Client: Which surface of the target does the binder cover?

Consultant: A helix, the loop after it and the adjoining strand of a pyridoxamine 5'-phosphate oxidase family protein from a Hyphomicrobiaceae bacterium. Structures and outcomes here are computed, not measured, with each effect judged by comparing predicted interfaces.

Client: The target is: MGDIADQMLKQKVLALLSREHLMALSTLRHDGFPQTTWVNYINDDLTLYFACDAASQKSGNLALNPKVSLAIASETKNFNQLKGLSMSGTARRIKERARAGLIAQRLFHQLPQSRRYTPESPASLAVFEISPVAISLIDYSQGYGNSELIIL

The starting minibinder, our first baseline, is: MYLYRFFGFPDGDDPLASSFESDRRLTQDEIVARIRRALRRRGFDPDAVRVIGRRSAPDDEEIVEFELVPAR

Modelled complex:
């Protein structure tokens, strides 16, 4: 991610990540089937963070296999203006209590969309860090079906 | 419809979060009772924490947020 073209693509990815707050996150069950759920996230540069119920199936999936795939898309009624990304990456549970707590607090206070996704039953939260491996940026304003791949 | 959200760190454990809804505005005592019942139902010790802070979400007075802190 060091050349000028990669830096331009990275800025487009960062703009999308900072504007959106919800991702479709896929984790792998022990039987190999993916499980996809809607998850609120925050980012720091290209690294994503999310929290979930520590007892959830996705938390258990990640304990066995850290590989993830996810998609984020801009909300638009104009299909020719669709912007989004898909990302493959690895998720690591943050075990350092102070760091996990700060990230969870940022997620808890994230603006309105995330407030409606707070667990309805008390839950101990597992906090995960997603390190990207590859990102496919989708920008249909540059032509229908336009996408560009970034290997990290 | 009011959404009551709470978040906390019970004495250095993993972060804890939850919410519940009400069709009317609740008093502090009602909120504390609801939080304590919800914690007990999920196996958390309601006496290990204290409910503090009250904060309305920006531009949505129907979302009210609280903190859970160690009781000691």
């Amino acid at each position: 991610m060091g050349d000028i073209a990669d830096q331009m693509l990275k800025q487009k990815v960062l703009a999308l990540l900072s504007r959106e707050h919800l991702m479709a996150l896929s984790t792998l069950r022990h039987d190999g089937f993916p499980q996809t759920t809607w998850v609120n996230y925050i980012n720091d540069d290209l690294t994503l963070y999310f929290a979930c119920d520590a007892a959830s199936q996705k938390s258990g999936n990640l304990a066995l296999n850290p590989k993830v795939s996810l998609a984020i898309a801009s909300e638009t009624k104009n299909f020719n203006q669709l912007k989004g990304l898909s990302m493959s990456g690895t998720a690591r549970r943050i075990k350092e209590r102070a760091r996990a707590g700060l990230i969870a607090q940022r997620l808890f206070h994230q603006l309105p969309q995330s407030r409606r996704y707070t667990p309805e039953s008390p839950a101990s939260l597992a906090v995960f860090e997603i390190s990207p491996v590859a990102i496919s940026l989708i920008d249909y304003s540059q032509g229908y079906g336009n996408s560009e791949l970034i290997i990290l | 419809m009011y959404l009551y959200r709470f978040f906390g760190f019970p004495d250095g454990d993993d972060p804890l979060a939850s919410s519940f809804e009400s069709d009317r505005r609740l008093t502090q005592d009602e909120i504390v009772a609801r939080i304590r019942r919800a914690l007990r139902r999920r196996g958390f010790d309601p006496d290990a924490v204290r409910v503090i802070g009250r904060r309305s979400a920006p531009d949505d007075e129907e979302i009210v947020e609280f903190e859970l802190v160690p009781a000691r």

Swaps are always in the binder, and residues numbered above 72 are the target's. What does L3A+L16V do?

Consultant: L3, on the first strand, rests against R116, and L16, on the second, against P122 and A123. The variant underperforms in silico, with no reliable binding mode. Both side chains shrink, so lost nonpolar contact is a plausible cause.

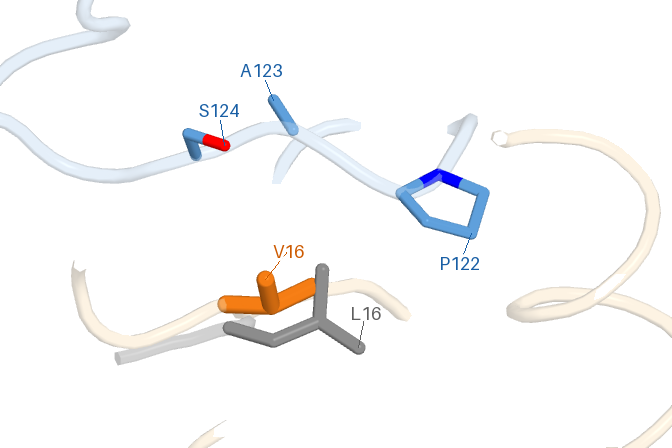
L16V beside target P122, A123 and S124, with the old side chain gray, the new one orange and target residues blue. Only one of the repeated predictions is pictured each time, with dashes for its possible hydrogen bonds; a bond that most other predictions lack is treated as absent in the text.

Client: And S19I+R42Y?

Consultant: Strand residue S19 touches T118 and hydrogen-bonds to the P119 backbone. Helix residue R42 lies against S121 and P122, bonding to the latter's backbone. This pair underperforms in silico and cannot be placed with confidence. Isoleucine lacks serine's hydroxyl and tyrosine lacks arginine's flexible reach, so either could cost a hydrogen bond.

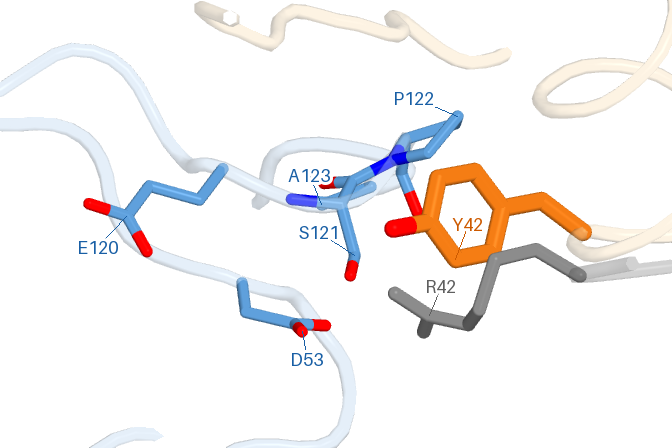
R42Y, overlaid on the baseline pose, near target E120, S121 and P122.

Client: What about F7N+S19N?

Consultant: F7, on the first strand, sits against A104, Q105 and F108 of the target helix, while S19 holds P119. In silico the variant underperforms, its position uncertain. A small amide probably replaces the aromatic ring poorly, though S19N may contribute.

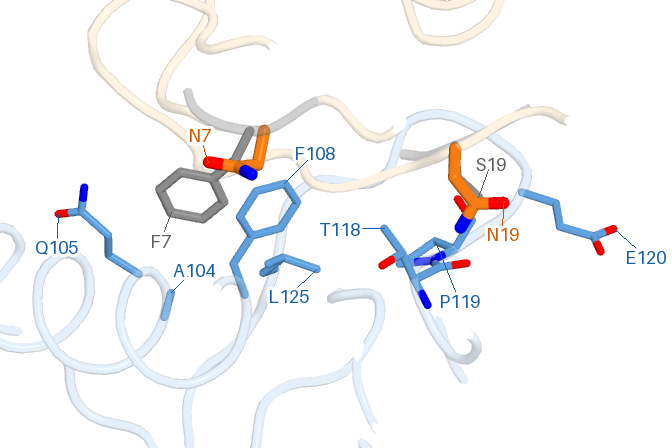
F7N+S19N, overlaid on the baseline pose, with target A104, F108, T118 and P119.

Client: How does P15R+E65D fare?

Consultant: Loop residue P15 touches A104 and pairs backbones with L125; strand residue E65 only grazes F108 and H109. It underperforms in silico, without a dependable pose. Proline's rigidity may set up that pairing, but the swaps can't be separated.

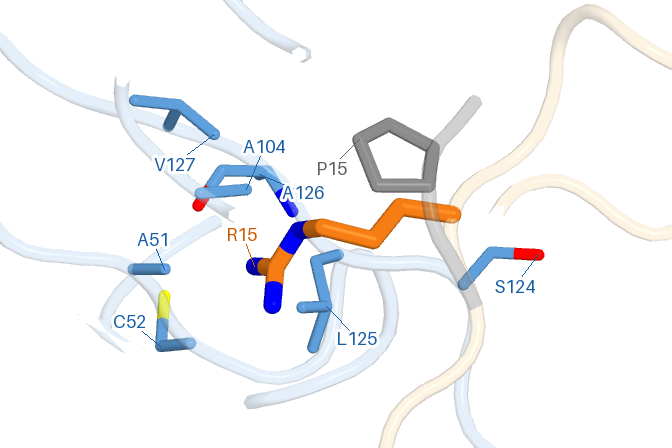
P15R, overlaid on the baseline pose, near target A104 and L125.

Client: What about D47A alone?

Consultant: D47 lies in a loop with no lasting target contact. The swap underperforms in silico, and the docking becomes uncertain. Contacts don't explain this.

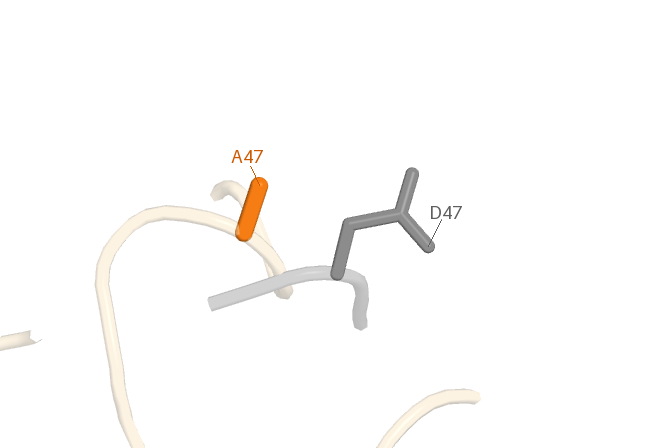
D47A, with no target residue near enough to draw.

Client: And D60E?

Consultant: D60 is another loop residue without a stable partner on the target. The variant underperforms in silico, with no convincing placement despite keeping its charge. The starting interface may be marginal, which argues against reading much chemistry into any one lost pose.

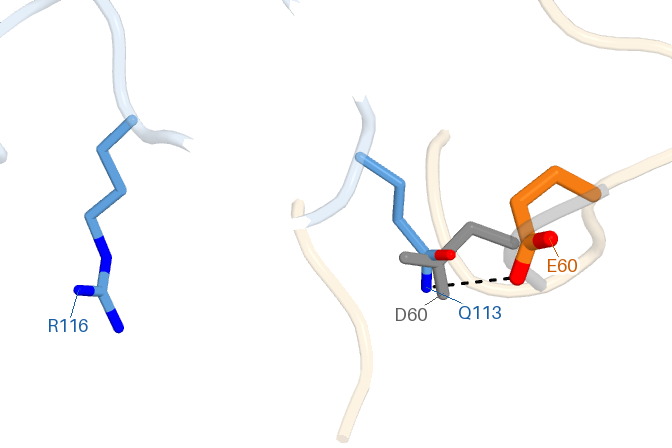
D60E with target Q113 and R116.

Client: What happens with S18A?

Consultant: S18, on the second strand, hydrogen-bonds to the backbones of P119 and S121 and nestles against S121 and P122. Alanine underperforms in silico, leaving the complex ill-defined. Only the hydroxyl is removed, which suggests that it helps hold the target loop.

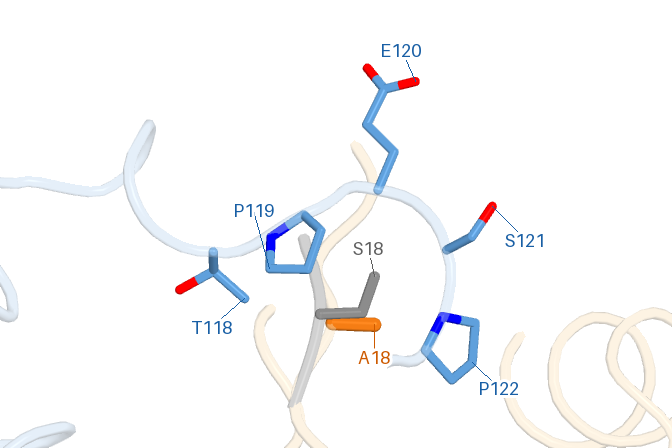
S18A beside target P119, S121 and P122.

Client: How about P15K+A17L?

Consultant: P15 pairs backbones with L125, and strand residue A17 does so with A123 while touching L125. Together the swaps underperform in silico, and no trustworthy pose emerges. Losing proline or adding bulk could disturb this close backbone pairing.

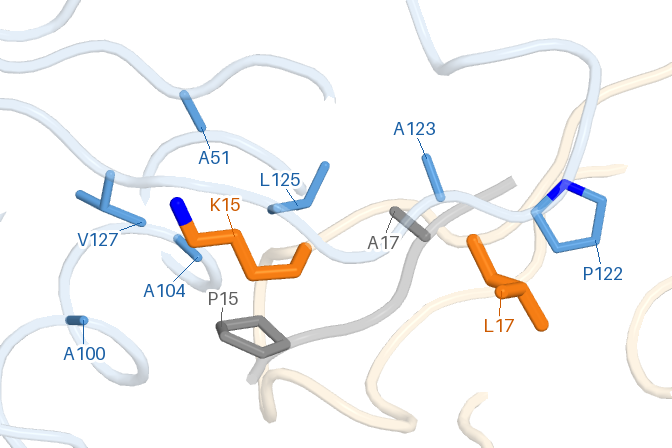
P15K+A17L, overlaid on the baseline pose, near target A104, A123 and L125.

Client: And A17L+P58T?

Consultant: A17 sits against A123 and L125, whereas loop residue P58 has no regular target contact. This combination underperforms in silico, its placement unresolved. The recurrence of A17L hints at limited room there, although it never appears alone.

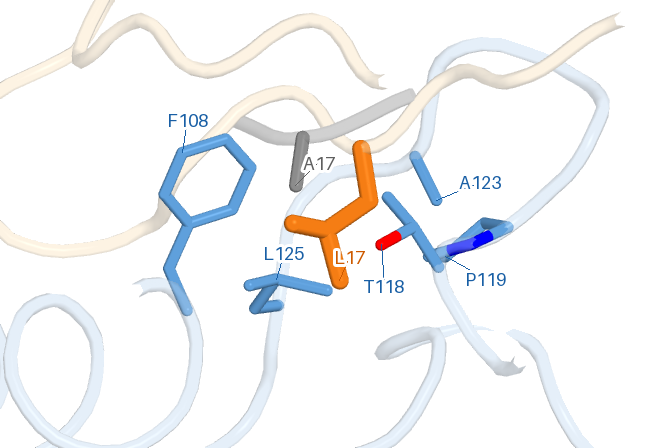
A17L, overlaid on the baseline pose, among target F108, T118, A123 and L125.

Client: What does D13A+E21R do?

Consultant: Loop residue D13 brushes R97, and strand residue E21 brushes R116. The variant outperforms in silico and becomes the baseline. A13 still only skims R97, and R21 has no steady partner. Elsewhere, binder R5 trades its F108 contacts and T118 hydrogen bond for a bond to the Q113 backbone, F7 gains R116, and F9 gains A104. The benefit may come indirectly from this resettling.

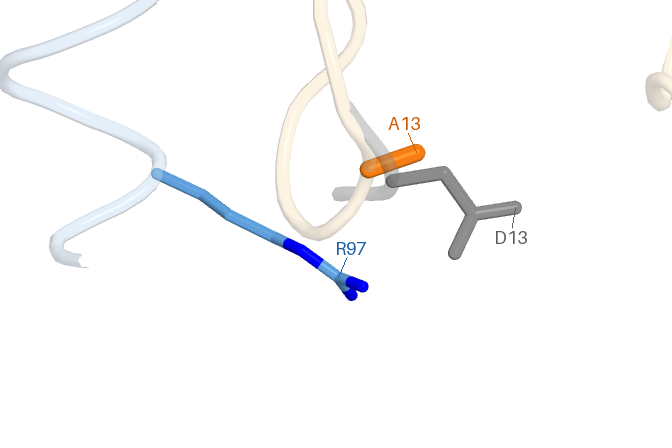
D13A near target R97.

Client: From there, S18G+S19D?

Consultant: S18 now leans on S121 and P122, and S19 still bonds to the P119 backbone. Against the new baseline, the pair underperforms in silico and loses a definite pose. Glycine may loosen the strand, and aspartate cannot donate a hydrogen bond as serine does.

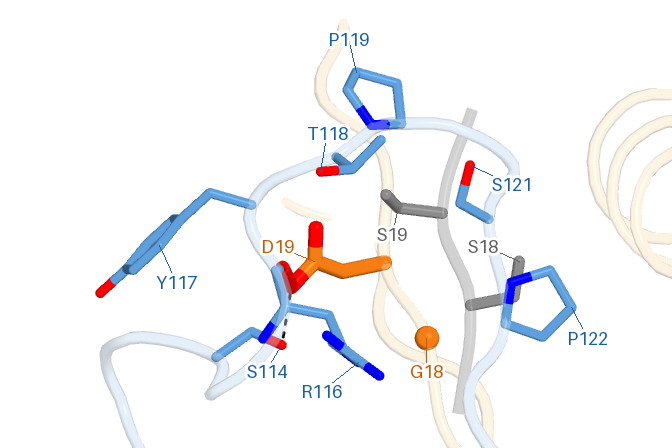
S18G+S19D beside target T118, P119, S121 and P122.

Client: What about R5N+R54I?

Consultant: R5, on the first strand, bonds to the Q113 and R116 backbones and touches T118. R54, on the third, just reaches F108. In silico, this underperforms. N5 bonds to T118 and the R115 backbone, I54 lies against F108 and R115, and binder I52 gains H109. However, F7 loses R116, F9 loses F108, and R42 loses a hydrogen bond to S121. Those losses may outweigh the gains.

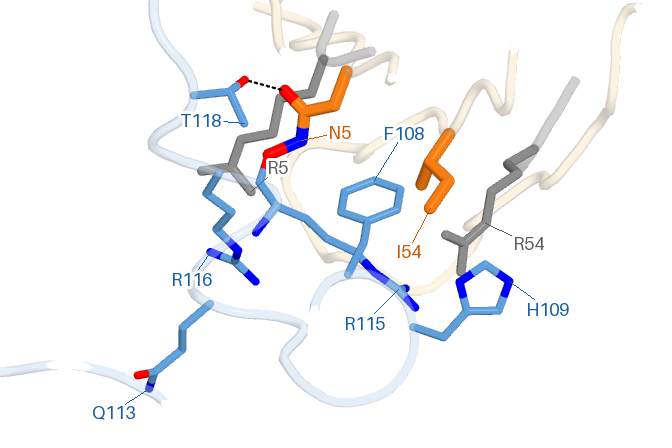
R5N+R54I with target F108, Q113, R115 and T118.

Client: And R5Q+R25P?

Consultant: R5 has those same partners, Q113, R116 and T118; loop residue R25 has no persistent ones. The variant outperforms in silico by a wide margin and is the new baseline. Q5 touches and hydrogen-bonds to T118, while P25 stays off the interface. F7 exchanges R116 for A104 and L125, and F9 exchanges A104 and F108 for G101.

Glutamine may suit this arginine-rich loop by being neutral yet longer than asparagine. Proline could also stiffen the binder's loop, so neither swap gets sole credit.

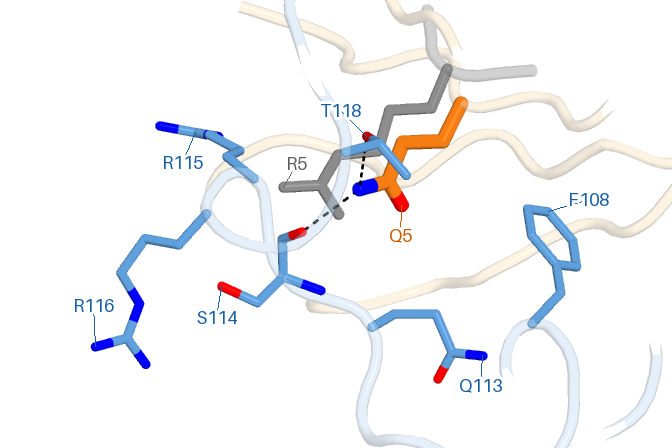
R5Q near target Q113, R116 and T118.

Client: What does F9L+D14V give?

Consultant: F9, on the first strand, covers G101 and Q105, and loop residue D14 forms a salt bridge with R93. The pair underperforms badly in silico, with no credible pose. Valine cannot make that bridge, and leucine may cover the flat spot at glycine less well than a ring.

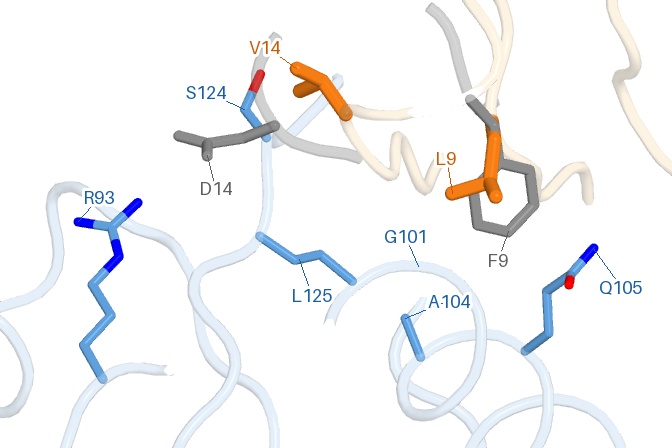
F9L+D14V with target R93, G101 and Q105.

Client: How about A13L+I63L?

Consultant: A13 hardly meets R97, and I63, on the fourth strand, touches Q113. The variant roughly matches the baseline in silico and isn't kept. L13 remains just as peripheral, and L63 lets go of Q113, suggesting that contact matters little.

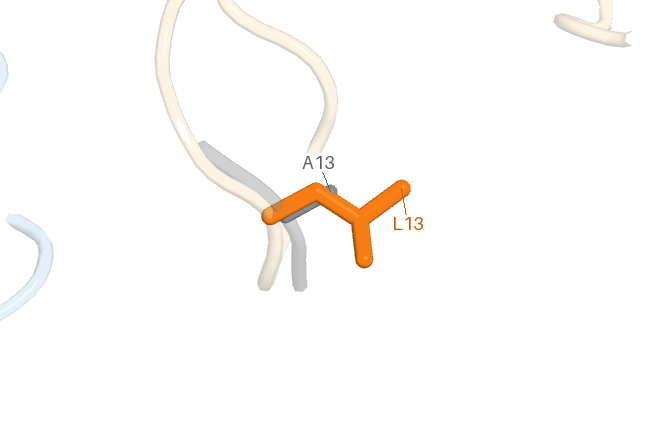
A13L, with no target residue close enough to draw.

Client: And A38L?

Consultant: A38, on the binder's helix, only grazes P122. Leucine outperforms it in silico and is kept. L38 settles against P122, and binder L3 gains Q113. The longer nonpolar side chain probably fills a gap beside the proline ring.

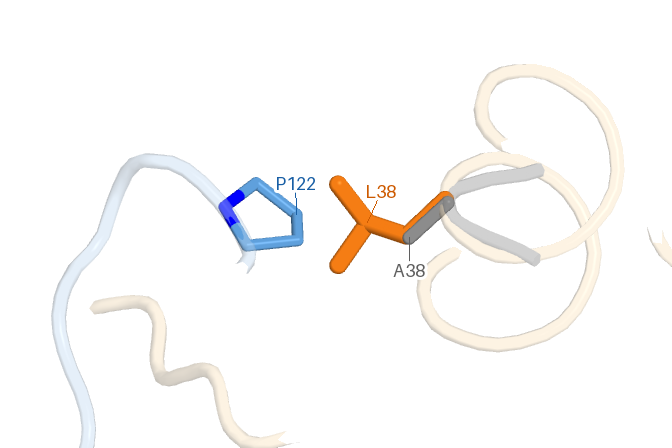
A38L beside target P122.

Client: Which design is best overall?

Consultant: The one carrying R5Q+D13A+E21R+R25P+A38L. It far outperforms the start in silico, with a confidently predicted interface in which R21 now forms a salt bridge with E120. Its sequence is: MYLYQFFGFPDGADPLASSFRSDRPLTQDEIVARIRRLLRRRGFDPDAVRVIGRRSAPDDEEIVEFELVPAR

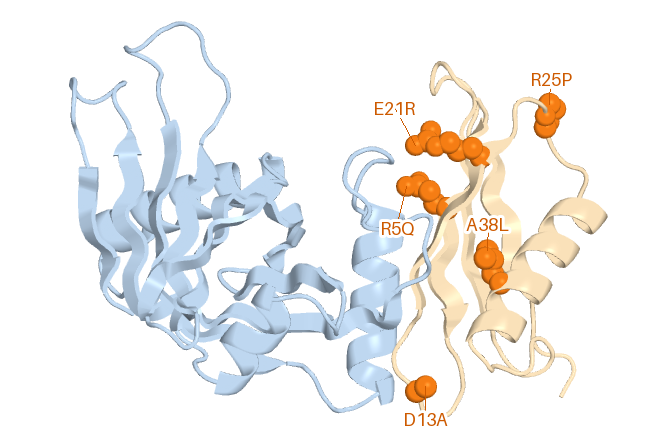
The final complex, with the target pale blue, the binder pale orange and changed side chains as orange spheres.

Client: So what does this target want from a binder?

Consultant: The predictions favor backbone pairing with L125, A123 and P119 through binder P15, A17 and S19, with small side chains at 17 to 19, including the S18 hydroxyl. They favor aromatic F7 and F9 against the target helix, neutral Q5 at T118, and acidic D14 opposite R93. P122 suits leucine at binder position 38, with R42 bonding to its backbone.

They disfavor bulk at binder positions 17 and 19, replacing P15, and removing the aromatic rings or the D14 charge. Those warnings rest on paired swaps, so the individual blame is inferred.